The target is the Pcc1-like subunit of the KEOPS complex from Methanomicrobium sp., and the binder is a nanobody.

Target sequence: MKITGEISTQHTHPECVAKALDTDNMPYMKTAVRENTVVFTIESEKIRSVVATTDDYLMNLKIAQDMCEIEKDKKTAEKDRKHN

Starting nanobody: QVQLVESGGGLVQAGGSLRLACIASGRGFIKYDIAWFRQAPGKEREFVAAITPEYGVTYYGESVKGRFTISRDNAKNTVYLQMNRLKPEDTAVYFCAAELAGPGRNLEADDMSFWGQGTQVTVSS

Predicted structure:
């Protein structure tokens, strides 16, 4: 029996977050962007594996979110200084 | 520490819909994973779906994915299971169960600490 796990999270910078979490090389995992939402899915025959992977994804998601906030802030600050 | 009561079961025709509710009382609902299991006569309990307290991570068994949707309303201490496109094979007693969220936990029936009494769902052809 296969188990599917799904995580949907809202982000100000969803494309940045999804790119930072690049899971395209793992066939049992998918990351997609829909408007302000990043959607991650995983399938496995073992619920323990699905749970462990979604826990790992959440840890990486938090890091990616923080990085994408910092990156956007740097671009805004650089643009402002450029005008001066 | 948490008490669970299921509601919303009943008789429905194939292709129909039902919405189950798992209502929790007691302390710390927001710290629990909530899962639905079902048991047909003569069968072992089968995992149906689960939802976590943080981020609302959802898990679905293959037989119900795309037809069932689990959701959580922490203000009402309630987890819902929306069951669409019901089939006779979905006929079972549905149980909600709870286990504290945290690293290393598993959502198999043997790992769940608290259980509701169950609600019967019967899908006629």
């Amino acid at each position: 029996m296969k188990i599917t796990g799904e995580i949907s999270t809202q982000h100000t910078h969803p494309e940045c977050v999804a790119k930072a979490l690049d899971t395209d090389n793992m066939p049992y995992m998918k990351t997609a962007v829909r408007e302000n939402t990043v959607v991650f899915t995983i399938e496995s025959e073992k619920i323990r594996s699905v749970v462990a992977t979604t826990d790992d994804y959440l840890m990486n998601l938090k890091i990616a979110q923080d990085m994408c906030e910092i990156e956007k802030d740097k671009k805004t600050a650089e643009k402002d200084r450029k005008h001066n | 520490q948490v008490q669970l009561v299921e509601s919303g079961g009943g008789l429905v025709q194939a292709g129909g819909s039902l919405r189950l509710a798992c209502i929790a009382s007691g302390r710390g609902f927001i710290k629990y994973d909530i899962a639905w299991f079902r048991q047909a006569p003569g069968k072992e309990r089968e995992f149906v779906a689960a939802i976590t307290p943080e981020y609302g991570v959802t898990y679905y068994g293959e037989s119900v994915k795309g037809r069932f949707t689990i959701s959580r309303d922490n203000a009402k201490n309630t987890v819902y299971l929306q069951m669409n496109r019901l089939k006779p094979e979905d006929t079972a007693v549905y149980f909600c169960a709870a286990e504290l969220a945290g690293p290393g936990r598993n959502l198999e029936a043997d790992d769940m600490s608290f259980w509701g009494q169950g609600t019967q769902v019967t899908v006629s052809s």

The site on the target has two parts: an N-terminal stretch, with M1 and K2 leading into a strand that carries I3 through I7 and T9, and a helix face made of I47, R48, V50, V51, T54, D55 and L58.

All structures and binding outcomes here come from computation, and none has been measured. Each mutant is built from and compared with the best design so far, called the template. Edits are always in the binder, and numbering is sequential along each chain rather than by an antibody scheme.

## Mutant 1

What does Y to T at position 55, in CDR2, do?

It causes a large predicted loss. The binder's Y55 rests against target L58, and with threonine the nanobody cannot be placed reliably. The short, polar side chain probably fails to cover the leucine.

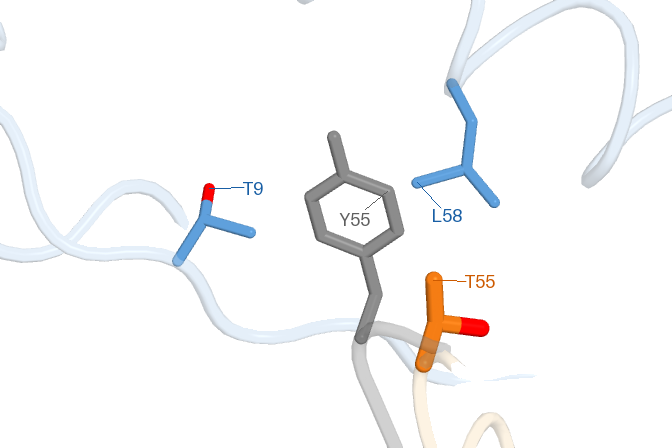
Y to T at position 55, with the old side chain gray, the new one orange, and target T9 and L58 blue. Throughout, dashed lines are the polar contacts of just the one model drawn; some don't hold up in repeat predictions, and the text doesn't count them.

## Mutant 2

How do R to E at position 105 and E to Q at position 108, both in CDR3, fare?

The predicted loss is large. In the template, R105 forms a salt bridge with target D55 and E108 lies against target I47; the mutant has no dependable binding position. Facing aspartate with another acid may cause repulsion, though neither edit is tested alone.

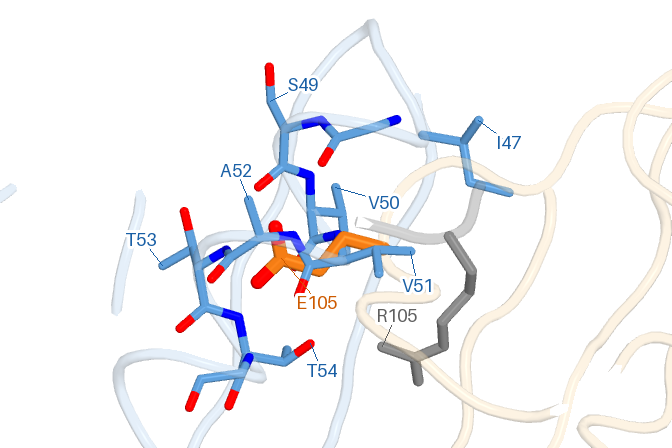
R to E at position 105, overlaid on the template's pose, beside target I47 through D55.

## Mutant 3

What about Y to F at position 55?

Predicted binding is essentially unchanged, and the template keeps tyrosine. Phenylalanine covers target L58 as tyrosine does, suggesting that the ring matters and the hydroxyl is dispensable.

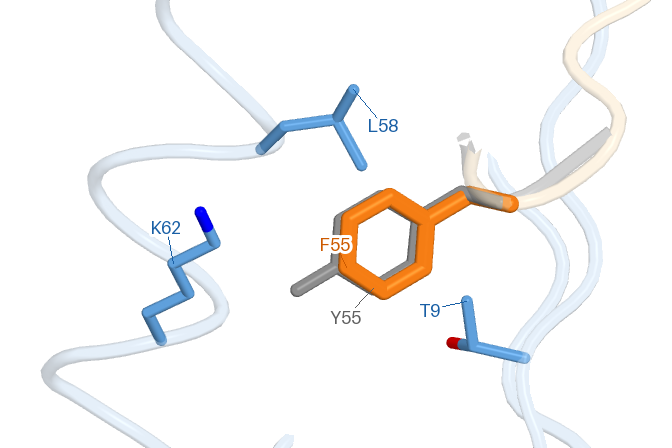
Y to F at position 55, near target T9, L58 and K62.

## Mutant 4

What follows from E to D at position 54 in CDR2 with N to G at position 106 in CDR3?

A predicted loss follows. Neither acid at 54 holds a steady target contact, while glycine gives up most of N106's packing against target R48. Binder E46 now meets target M1, and binder D111 forms a salt bridge with target R48, without making up the difference. The lost packing is a plausible cause, but the edits are not separated.

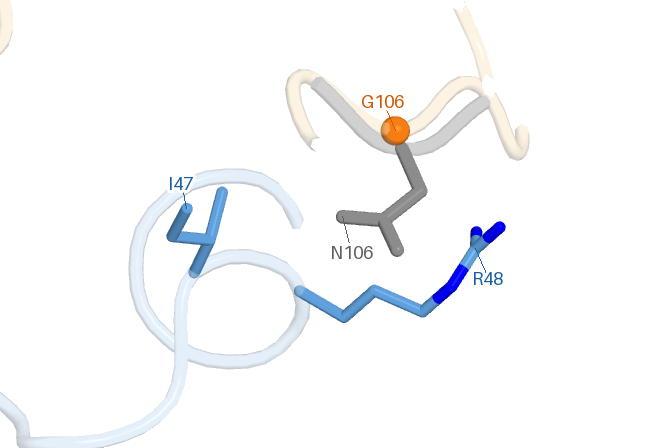
N to G at position 106, near target I47 and R48.

## Mutant 5

How does the design respond to G to R at position 56 in CDR2 and A to S at position 101 in CDR3?

It shows a predicted gain and becomes the template. Residue 56 only grazes target E6 before and after, and residue 101 has no lasting target contact in either form. The contacts do not explain the gain or tell which edit supplies it.

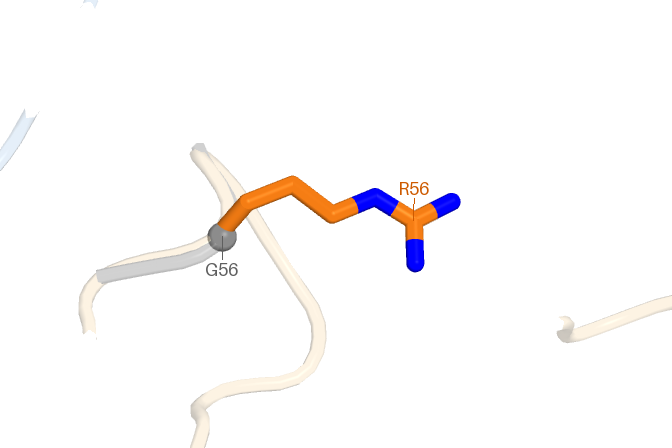
G to R at position 56, with no target residue near enough to draw.

## Mutant 6

What happens with R to W at position 105 and N to H at position 106?

Together they bring a large predicted loss. The template's R105 lies against target V51 and pairs with target D55, while its N106 leans on target R48. With the two rings, no convincing complex forms, perhaps because the salt bridge is gone or the added bulk fits poorly.

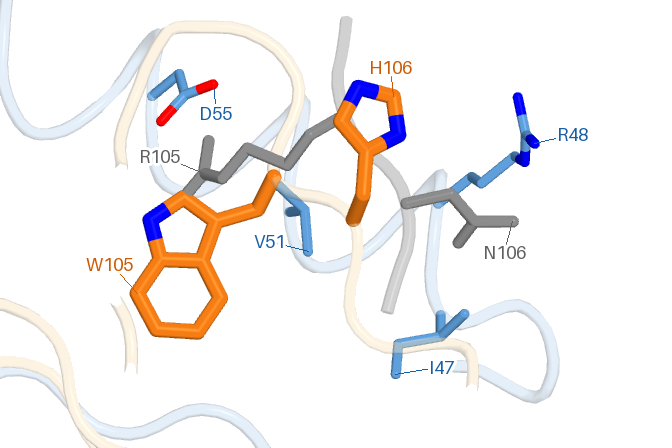
R to W at position 105 and N to H at position 106, near target I47, R48, V51 and D55.

## Mutant 7

What is the effect of G to D at position 104, in CDR3?

The result is a large predicted loss. Binder G104 only brushes target R48, yet aspartate leaves the nanobody's placement uncertain despite that nearby positive charge. The loop may need glycine's small size or backbone freedom.

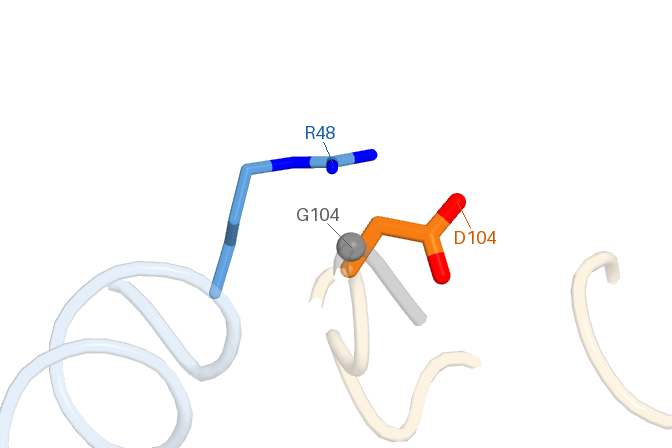
G to D at position 104, overlaid on the template's pose, near target R48.

## Mutant 8

How do Y to N at position 59, in CDR2, and E to M at position 108 turn out?

They give a large predicted loss, with no reliable pose. Binder Y59 spans both parts of the site, touching target G5, V50, V51 and T54 and hydrogen bonding to T54, while binder E108 meets target I47. Asparagine is probably too small to span that space, although methionine may share the blame.

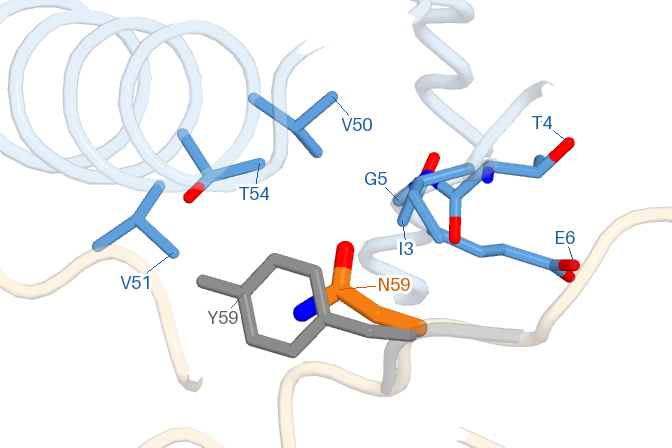
Y to N at position 59, overlaid on the template's pose, with target residues including G5, V50, V51 and T54.

## Mutant 9

What comes of E to G at position 108?

The prediction stays about level, so the template is retained. Glycine loses nearly all of glutamate's contact with target I47, which suggests that this contact adds little.

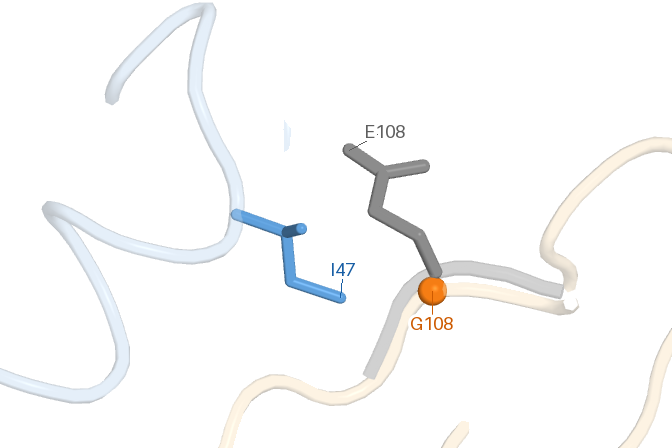
E to G at position 108, beside target I47.

## Mutant 10

And Y to W at position 59?

This edit produces a large predicted loss. Tryptophan still touches target G5, V50, V51 and T54 and still hydrogen bonds to T54, so the contacts do not account for it. The larger ring may sit awkwardly between strand and helix.

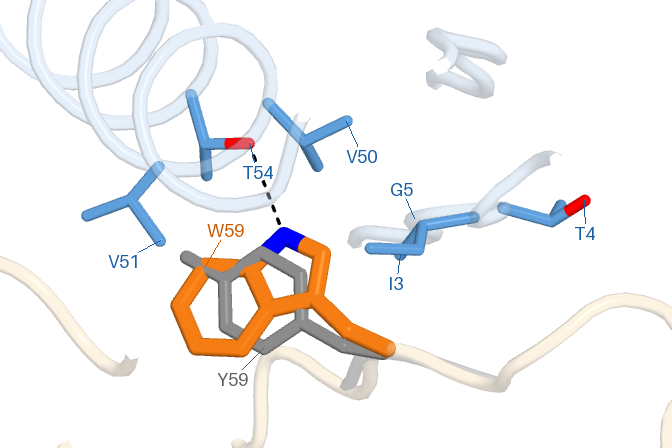
Y to W at position 59, among target I3, T4, G5, V50, V51 and T54.

## Mutant 11

What if G to K at position 102, in CDR3, accompanies E to G at position 108?

The pair yields a predicted gain, and both edits enter the template. Residue 102 makes no steady target contact before or after, and G108 again only skims target I47. Since the edit at 108 is neutral alone, the lysine or the combination seems responsible, for reasons the contacts do not reveal.

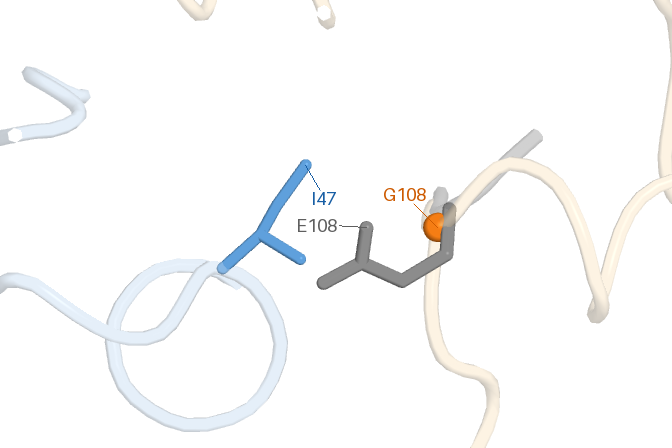
E to G at position 108 in this mutant, beside target I47.

## Mutant 12

How does I to D at position 30, in CDR1, fare?

A predicted gain makes this mutant the template. Neither side chain engages the target steadily, so the interface offers no explanation. Aspartate may simply suit the loop's surroundings better than a hydrophobic residue does.

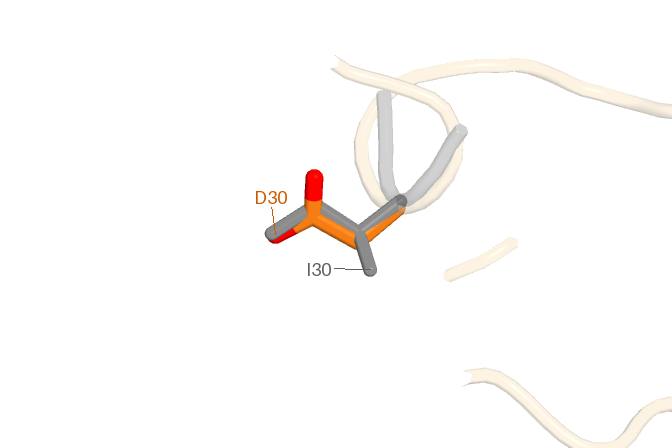
I to D at position 30, with no target residue close enough to show.

## Mutant 13

What does G to P at position 108 do?

It leads to a large predicted loss. Binder G108 hardly reaches target I47, yet proline leaves no settled binding position. Because glutamate and glycine are both tolerated, proline's rigid backbone or missing amide hydrogen is the likely problem.

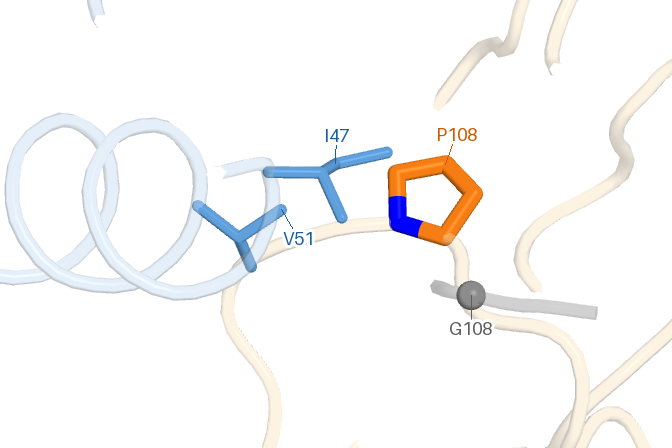
G to P at position 108, overlaid on the template's pose, near target I47 and V51.

## Mutant 14

What results from V to T at position 57 in CDR2 and L to H at position 107 in CDR3?

There is a large predicted loss, and the complex becomes ill defined. In the template, V57 nestles against target I7 and T54, and L107 against target I47 and V51. Both edits bring polar groups to largely hydrophobic surfaces, so either could be responsible.

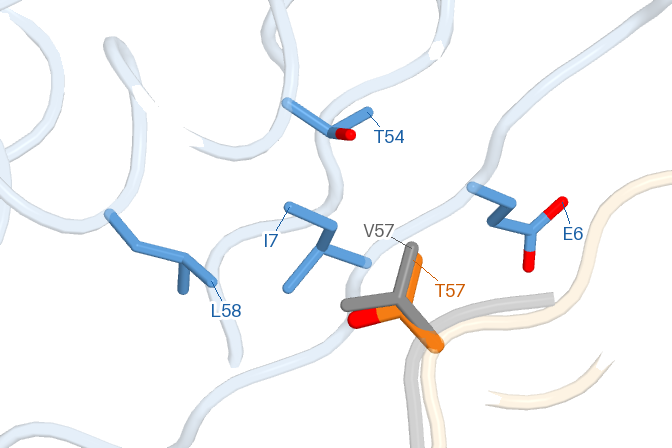
V to T at position 57, overlaid on the template's pose, near target E6, I7, T54 and L58.

## Mutant 15

How does Y to R at position 55 compare with the template?

It is a predicted loss. Arginine keeps no steady hold on the target, and although binder V57 picks up contact with target L58, this does not compensate. A flexible, charged chain appears to suit the leucine less well than a ring.

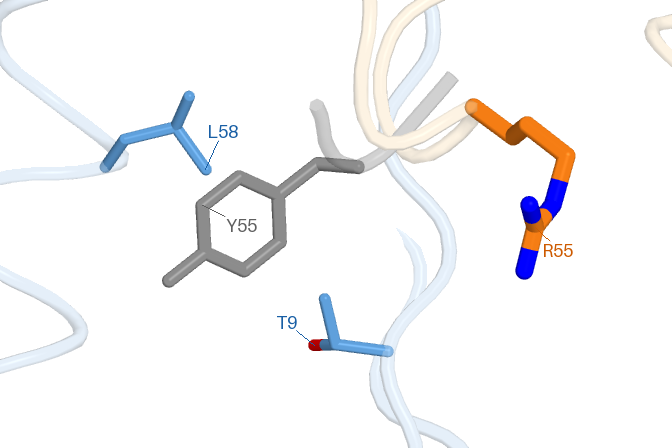
Y to R at position 55, near target T9 and L58.

## Mutant 16

What happens with V to Y at position 57 and N to Q at position 106?

The outcome is a large predicted loss. The template's V57 fits against target I7 and T54, while its N106 contacts target R48 and hydrogen bonds to that residue's backbone. The mutant finds no trustworthy pose. Tyrosine may crowd the interface, or the longer glutamine may misplace its amide.

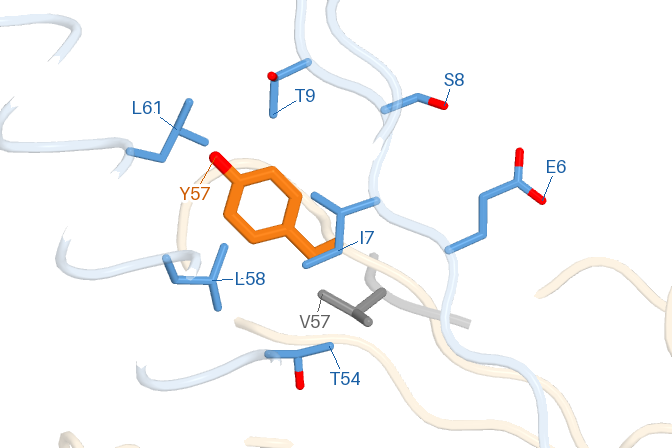
V to Y at position 57, overlaid on the template's pose, with target residues including I7, T54 and L58.

## What this target wants

The best design is mutant 12, a large predicted gain over the start. It carries I to D at position 30, G to R at position 56, A to S at position 101, G to K at position 102 and E to G at position 108.

Final nanobody: QVQLVESGGGLVQAGGSLRLACIASGRGFDKYDIAWFRQAPGKEREFVAAITPEYRVTYYGESVKGRFTISRDNAKNTVYLQMNRLKPEDTAVYFCAAELSKPGRNLGADDMSFWGQGTQVTVSS

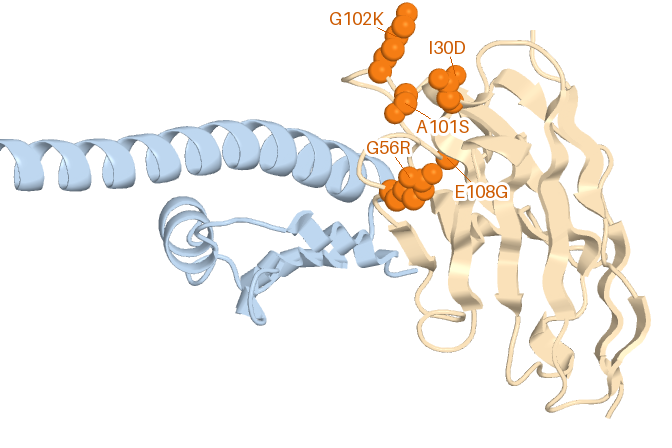
The final complex, with the target pale blue, the binder pale orange and the side chains that differ from the start as orange spheres.

The predictions favor keeping the core of this confidently modelled interface and varying its surroundings, since every retained edit has little or no target contact. Along the target's N-terminal stretch, binder T58, Y60 and E62 make backbone hydrogen bonds with target E6, T4 and K2, respectively. The binder's framework adds packing, with E46 on target M1, F47 on target I3 and I47, and K65 on target T4.

In CDR2, the predictions favor an aromatic ring at 55 for target L58, a compact hydrophobic residue at 57, and tyrosine at 59 to bridge strand and helix. In CDR3, they favor glycine at 104, arginine at 105 for target D55, asparagine at 106 for target R48, and leucine at 107 for target I47 and V51. The preferences at 57 and at 105 through 107 are less certain because they rest on paired edits.

The predictions argue against threonine or arginine at 55, tryptophan at 59, aspartate at 104 and proline at 108, and more tentatively against polar residues at 57 and 107 or removing the positive charge at 105.